User: The target is the PhiH1 repressor-like protein.

Target sequence: MRKPGDWMQNPTDERILEVLNTGLELGPSTIARNIDRHRTGVSRRLSVLTDYGLAKQVDDGYYAITDLGEQYLEGELDASELDESANGH

Starting binder: MEEFLKEILKKLEKDPEFKKLVEEYVKEGGSEEKLEKIINSKKAEELLKELAEEKGLSKKEYDNLKDKFAFFLEDELDELVKSQ

Folding the sequences together gives this model.
């Protein structure tokens, strides 16, 4: 069972992580298309997910999931215990 | 929290600038540019700040509220476009 934090915007945040959990490095436009949301909202959430360490920016405009993000999806992490600026790289 | 977002939308619907932006959004079949303008409208920011002050929200909570309202608006606006 996943353990979300109050800072998360689900289901959008989980859908972003699930798309990234394919192992690909993806940009906001591609992620947005695959979860059926406008790109601007996805961009905002990618920034937040990165600040909390569940995603990381790998190049200008590209993102990947972190080990922490994988742990969240598997229910092995309590996201309510995370702080902004956690190591997401 | 959904009840507060619906109340904000009801007040926003009376604002002439908001109404104009929504009309343009619908006419264009939904656009990223217009959505961003609607979400960041002066009246929307004013109403969200009033709610944040009333509830004593921290900066983090306020930013979260803004994102929540943005997704709420996106869903409402896209449903309106679909009904065309």
């Amino acid at each position: 069972m996943r353990k979300p934090g109050d800072w998360m915007q689900n289901p959008t945040d989980e859908r972003i992580l699930e798309v990234l959990n394919t192992g690909l490095e993806l940009g906001p436009s591609t992620i947005a298309r695959n979860i059926d949301r406008h790109r601007t909202g996805v961009s905002r959430r990618l920034s937040v997910l990165t600040d909390y360490g569940l995603a990381k920016q790998v190049d200008d405009g590209y993102y990947a999931i972190t080990d922490l993000g994988e742990q969240y999806l598997e229910g092995e992490l309590d996201a309510s215990e995370l702080d902004e600026s956690a190591n997401g790289h | 929290m959904e009840e507060f977002l619906k109340e904000i939308l009801k007040k926003l619907e009376k604002d002439p600038e908001f109404k104009k932006l929504v009309e343009e959004y619908v006419k264009e079949g939904g656009s990223e540019e217009k959505l961003e303008k609607i979400i960041n409208s002066k009246k929307a920011e004013e109403l969200l700040k009033e709610l944040a002050e009333e509830k004593g929200l921290s900066k983090k909570e306020y930013d979260n509220l803004k994102d929540k309202f943005a997704f709420f608006l996106e869903d409402e606006l896209d449903e309106l476009v679909k009904s065309q």

Model: The structures and outcomes that follow all come from computation, and none has been measured in an experiment.

User: The first trial is E36M in the binder. Is that variant predicted to bind more strongly or more weakly than the starting design?

Model: Far more weakly. The binder's Glu36, in helix 3, only grazes the target's Thr40, yet with methionine there the complex cannot be modelled reliably. So faint a contact doesn't explain the drop. The starting binder remains the working design.

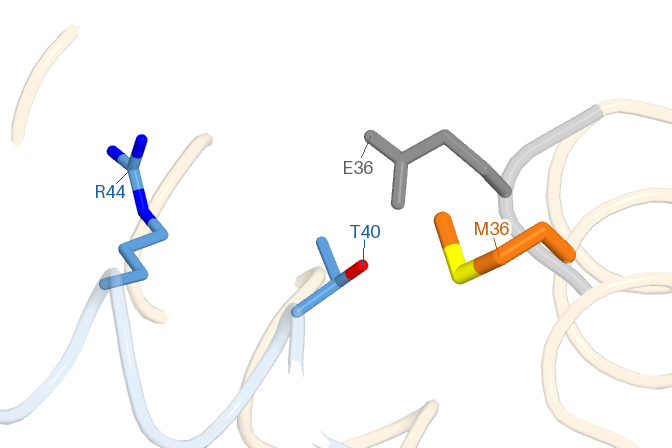
E36M near the target's Thr40 and Arg44, with the old side chain in gray, the new one in orange and target residues in blue. In every panel, a dashed line is a polar contact in that particular model; the text goes by what most predictions agree on, which may be fewer bonds.

User: Does F71S give better predicted affinity?

Model: No, far poorer. The binder's Phe71, in helix 5, rests against the target's Thr12, Arg37, Gly41 and Arg45. With serine, no dependable binding arrangement emerges, probably because such a small side chain cannot cover that surface. Phe71 stays.

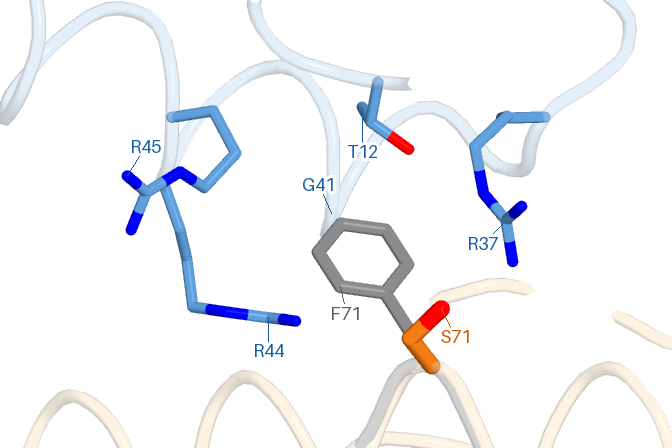
F71S laid onto the earlier design's pose, with the target's Thr12, Arg37, Gly41, Arg44 and Arg45.

User: Does L35F weaken or strengthen modelled binding?

Model: It strengthens it greatly. Leucine and phenylalanine at this helix 3 position both lie against the target's His38, but a flat aromatic ring may fit the histidine better. The binder also gains packing from Ile39, Asp67 and Glu74 against the target's Thr40, Arg45 and Arg37, respectively. L35F enters the working design.

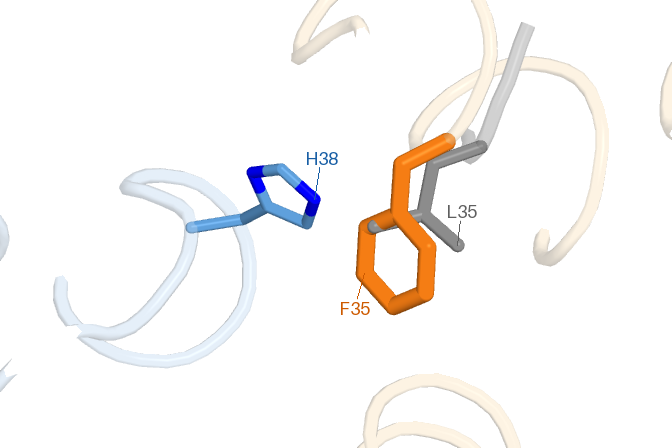
L35F beside the target's His38.

User: Suppose I introduce K68S. What happens to binding?

Model: Predicted binding increases. In helix 5, Lys68 hardly reaches the target's Gln9, whereas serine hydrogen-bonds to it. A short polar group seems to suit that amide better than a long, positive side chain, even though the binder's Asp67 stops packing against Arg45. K68S is carried forward.

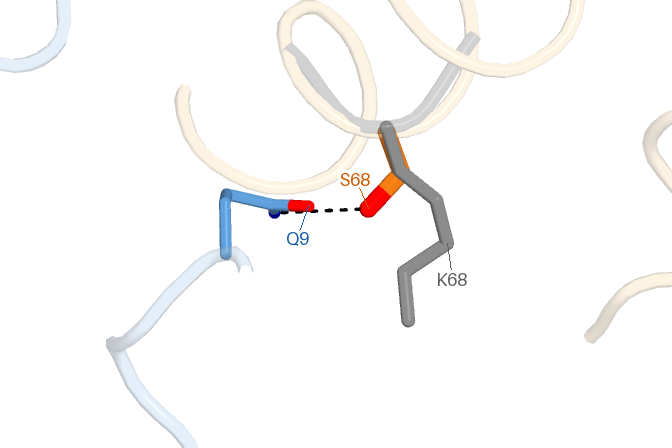
K68S beside the target's Gln9.

User: If the D63N variant were built, would it beat the working design?

Model: Probably not; they are predicted to be even. Neither aspartate nor asparagine at this helix 5 position keeps a lasting contact with the target here. The binder's Asp67 regains its packing against Arg45 without clear benefit, and Asp63 stays.

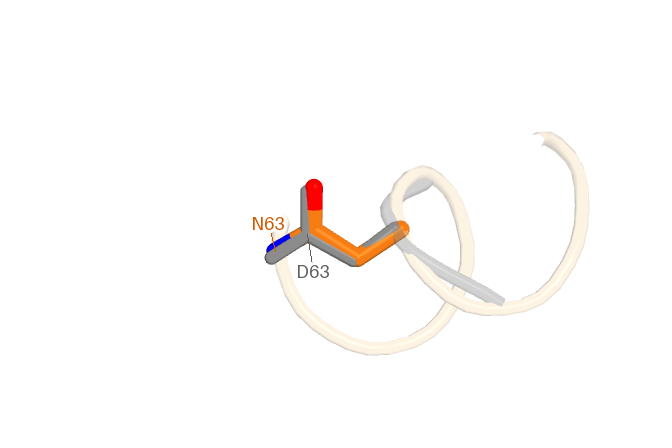
D63N, with no target residue close enough to be drawn.

User: With Phe35 and Ser68 in place, is the F71S variant a stronger or weaker binder?

Model: Much weaker, by prediction. Serine hydrogen-bonds to the target's Gln9 but gives up the ring's packing against Gln9, Thr12, Arg37, Gly41 and Arg45. The binder's Asn64 and Asp67 also lose their hold on Gln9, and a new bond from Glu32 to the target's Thr40 backbone doesn't compensate. The mutation is dropped.

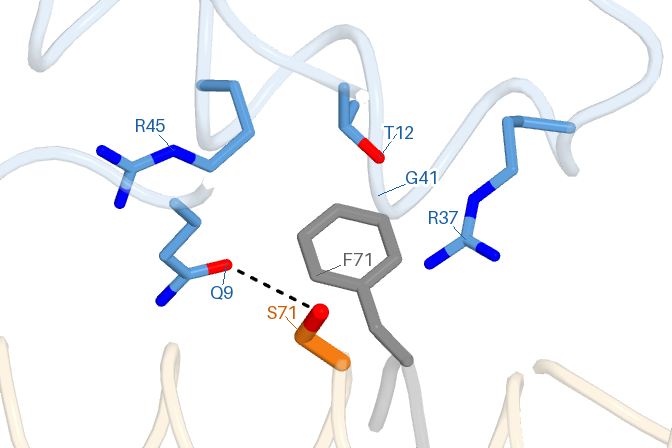
F71S among the target's Gln9, Thr12, Arg37, Gly41 and Arg45.

User: Does F71L improve the computed affinity?

Model: No, it is far poorer. Leucine still touches the target's Gln9, Thr12 and Arg37, and its backbone hydrogen-bonds to Arg37, but it misses Gly41 and Arg45. The binder's Glu32 and Asp67 lose contacts too. Being hydrophobic appears insufficient without the ring's reach, so Phe71 remains.

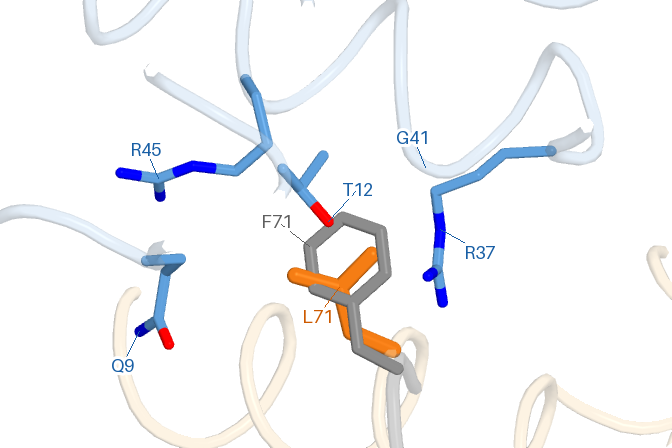
F71L with the target's Gln9, Thr12, Arg37, Gly41 and Arg45.

User: Is Y25F expected to weaken or strengthen binding?

Model: To weaken it. The binder's Tyr25, in helix 2, both leans on the target's His38 and hydrogen-bonds to it. Phenylalanine keeps only the packing, which suggests that the hydroxyl matters. Elsewhere, hydrogen bonds form and the binder's Lys60 loses its salt bridge to the target's Glu84. Tyr25 is retained.

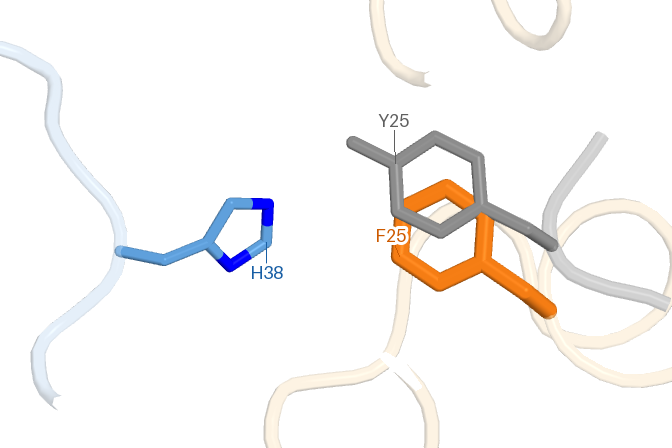
Y25F next to the target's His38.

User: And if I introduce Y25N, what happens?

Model: Modelled binding decreases. Asparagine can form hydrogen bonds, but it is probably too short to reach the target's His38, and both of tyrosine's contacts disappear. The working design is unchanged.

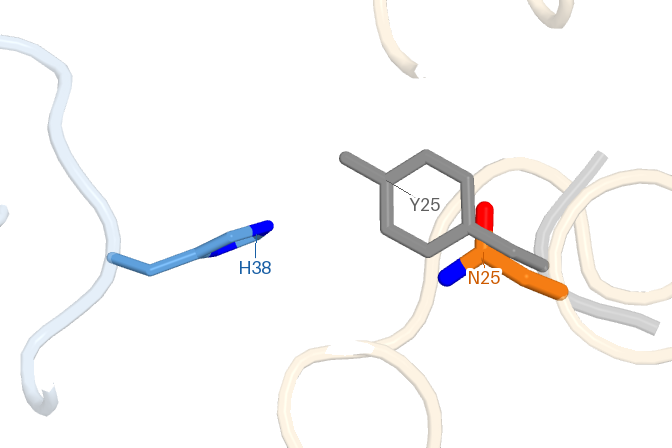
Y25N and the target's His38.

User: Would an E36Q variant outdo the working design?

Model: Probably not; the predictions put them level. Glutamine skims the target's Thr40 just as glutamate does, so the negative charge seems dispensable. The binder's Asn64 adds a hydrogen bond to the target's Asp6 backbone with no clear gain. The mutation is not adopted.

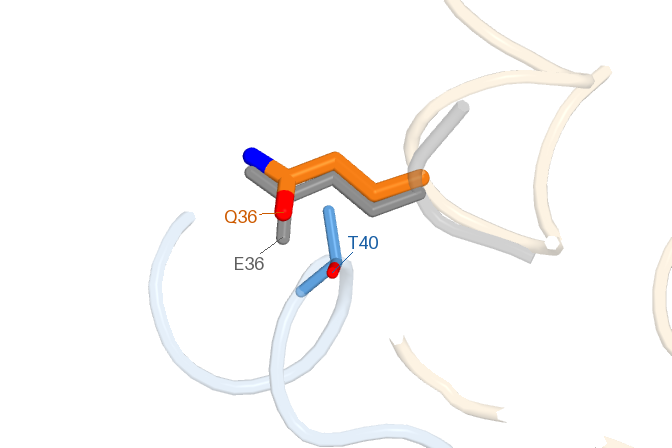
E36Q near the target's Thr40.

User: Is the E36A+A70T variant predicted to be stronger or weaker?

Model: Stronger. Ala36 brushes the target's Thr40, as glutamate did. In helix 5, Ala70 had no persistent contact, while threonine just reaches the target's Gly41. The binder's Asp67 also packs against Arg45 again. These small shifts don't reveal which mutation helps, and both join the working design.

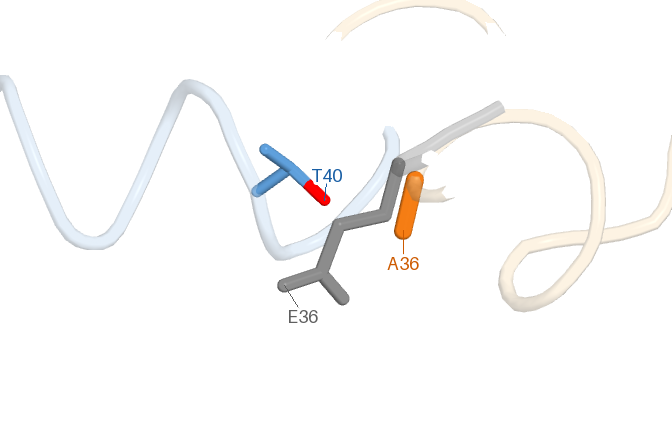
E36A, one mutation of the pair, near the target's Thr40.

User: On that background, does F71L give better affinity?

Model: No, predicted affinity is poorer. This time leucine reaches the target's Arg45 as well as Gln9, Thr12 and Arg37, again with a backbone hydrogen bond to Arg37. It still misses Gly41, and the binder's Asp67 stops packing against Gln9. The fuller coverage may be why the loss is milder than before, but Phe71 stays.

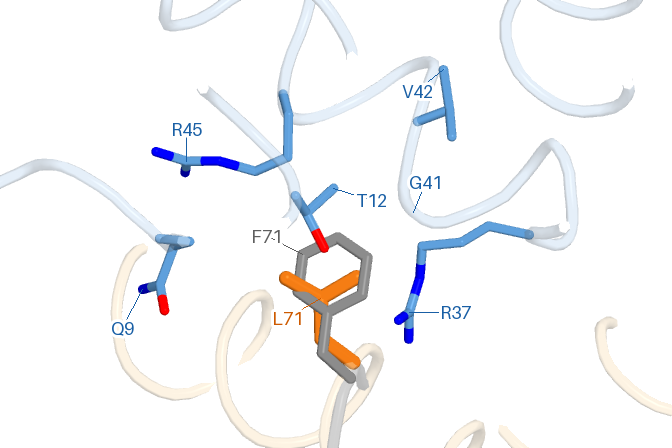
F71L among the target's Gln9, Thr12, Arg37, Gly41, Val42 and Arg45.

User: Does F71Y weaken or strengthen binding in the predictions?

Model: It weakens it sharply. Tyrosine keeps most of the ring's contacts and hydrogen-bonds to the target's Gly41 backbone, but loses Gln9, while the binder's Asp67 loses its packing against Arg45. Accommodating the hydroxyl may shift the ring out of a close fit. It is not kept.

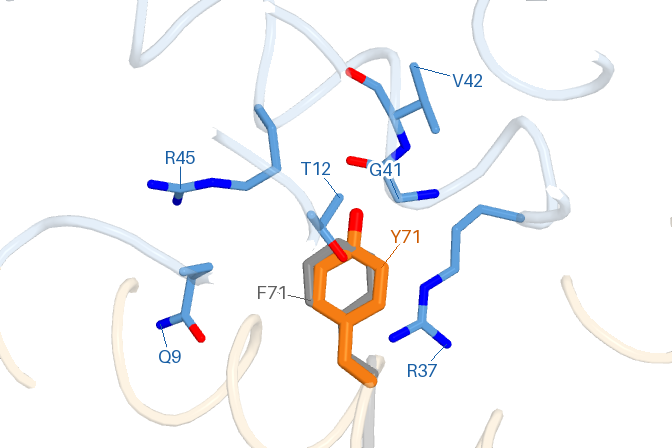
F71Y with the target's Gln9, Thr12, Arg37, Gly41, Val42 and Arg45.

User: What happens to binding if I put in E74P?

Model: Predicted binding falls steeply. The binder's Glu74 lies against the target's Arg37 and His38, forming a salt bridge with the former and a hydrogen bond to the latter's backbone. With proline, no reliable complex is found. Proline lacks the charge and may also distort helix 5, so Glu74 remains.

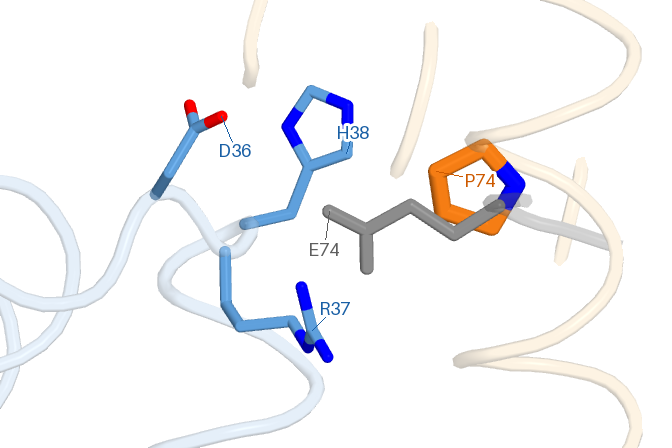
E74P beside the target's Asp36, Arg37 and His38.

User: Would a G30S+D67N variant beat the working design?

Model: Probably not; it is expected to fall far short. Binder position 30, in a loop, only grazes the target's His38 either way. Asp67 forms salt bridges with the target's Arg44 and Arg45, whereas neutral asparagine keeps just the packing against Gln9. The lost charge is a plausible cause, though G30S could contribute. Neither is kept.

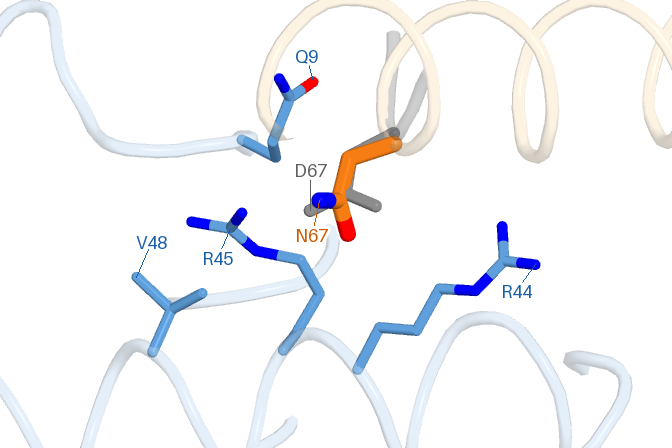
D67N, one mutation of the pair, with the target's Gln9, Arg44, Arg45 and Val48.

User: Is E32R+E74Q a stronger or weaker binder?

Model: Far weaker, as modelled. In helix 3, Glu32 packs against the target's His38 and Arg39; arginine loses that and brings a positive charge near the target's Arg33. Gln74 keeps its packing and hydrogen-bonds to the target's backbone at Asp36 and His38, but has no salt bridge to Arg37. Either mutation could hurt on this arginine-rich surface, and both are dropped.

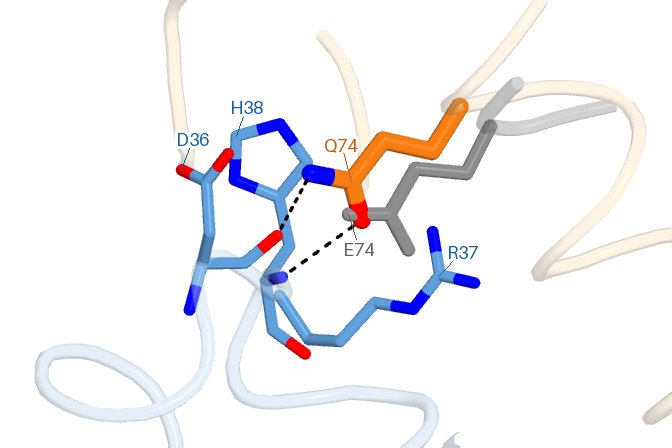
E74Q, one mutation of the pair, beside the target's Asp36, Arg37 and His38.

User: Does A36S give better predicted affinity?

Model: No, about equal affinity. Like alanine, serine makes only glancing contact with the target's Thr40, and its hydroxyl finds no steady partner on the target. Ala36 stays.

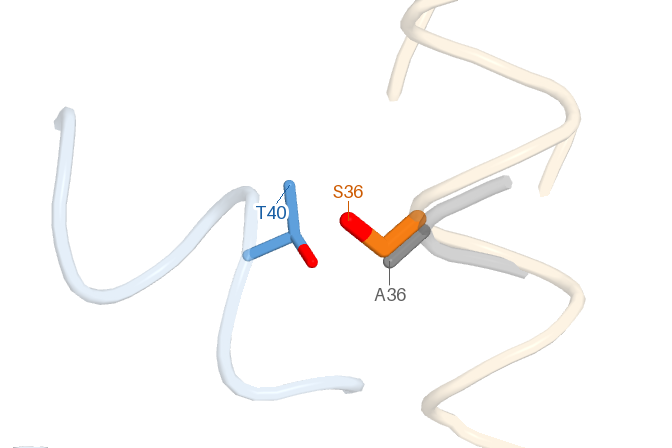
A36S near the target's Thr40.

User: Does F71D weaken or strengthen computed binding?

Model: It weakens it greatly. Aspartate forms a salt bridge with the target's Arg37 and a hydrogen bond to Thr12, but all the ring's packing goes, along with the bonds from the binder's Asn64 to Gln9. Even among arginines, this position seems to need shape more than charge. Phe71 is retained.

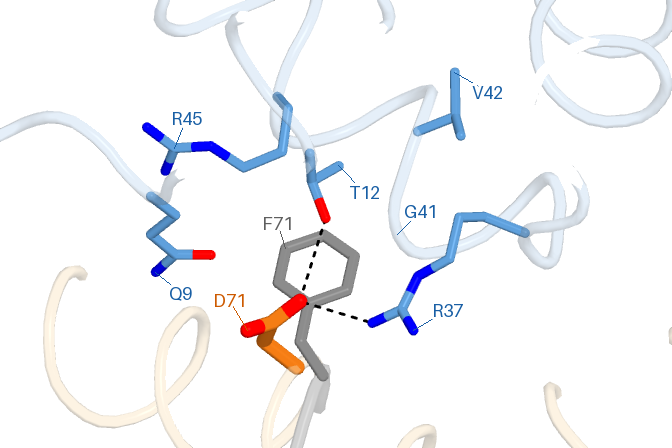
F71D among the target's Gln9, Thr12, Arg37, Gly41, Val42 and Arg45.

User: Say I introduce Y25L+D75E. What happens to binding?

Model: It is predicted to decrease a great deal. Leu25 loses both of tyrosine's contacts with the target's His38. In helix 5, Glu75 fails to keep aspartate's salt bridge to the target's Arg37, and the binder's Glu74 lets go of that arginine too. New hydrogen bonds elsewhere don't compensate. The two mutations' effects can't be separated, and neither is adopted.

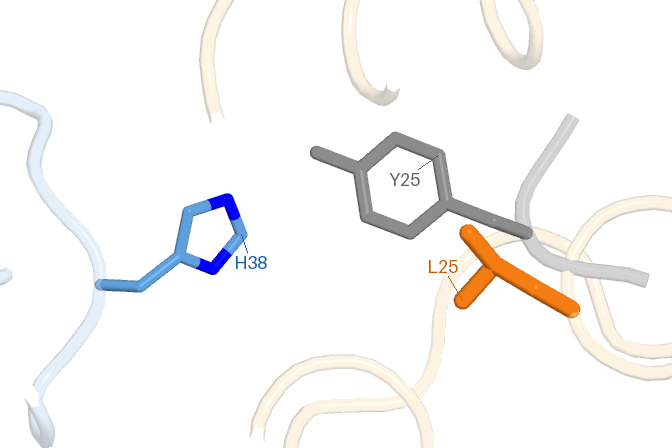
Y25L, one mutation of the pair, near the target's His38.

User: Which design is best overall?

Model: The one carrying L35F+E36A+K68S+A70T, which is predicted to bind far better than the starting design, with a confidently modelled interface.

Its sequence: MEEFLKEILKKLEKDPEFKKLVEEYVKEGGSEEKFAKIINSKKAEELLKELAEEKGLSKKEYDNLKDSFTFFLEDELDELVKSQ

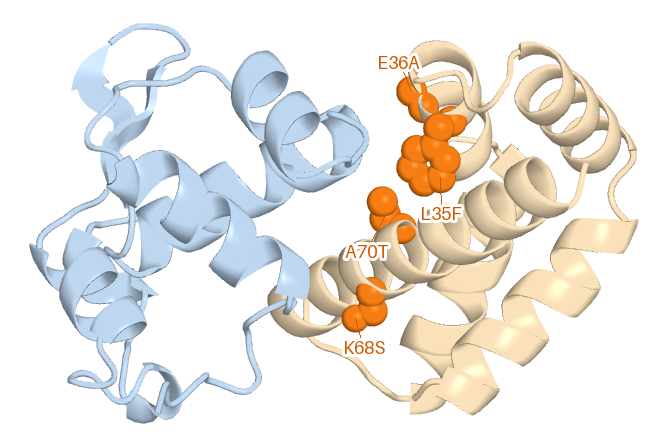
The final complex, with the target in pale blue, the binder in pale orange and side chains that differ from the start as orange spheres.

User: What does this target want from a binder?

Model: The predictions favor phenylalanine at binder position 71, spanning the target's Gln9, Thr12, Arg37, Gly41 and Arg45. Around the target's His38, they favor phenylalanine at 35 and tyrosine at 25, apparently for both its ring and its hydroxyl. The target's Gln9 suits short hydrogen-bonding partners, namely the binder's Ser68 and Asn64.

Acidic binder residues meet the target's arginines: Asp67 pairs with Arg44 and Arg45, Glu74 and Asp75 with Arg37, and Glu32 lies against Arg39 and His38. The case for these charges is less direct, resting on paired mutations and a proline substitution. In the final model, the binder's Asp63 also pairs with Arg44, and its Lys60 with Glu84, though Asp63 was dispensable earlier. Binder position 36 tolerates glutamate, glutamine, alanine or serine, and Ala36 with Thr70 is favored as a pair.

The predictions argue against methionine at 36, proline at 74, and replacing Tyr25 or Phe71, even with close relatives. They also suggest avoiding neutral or positive replacements for the acids that hold the target's arginines.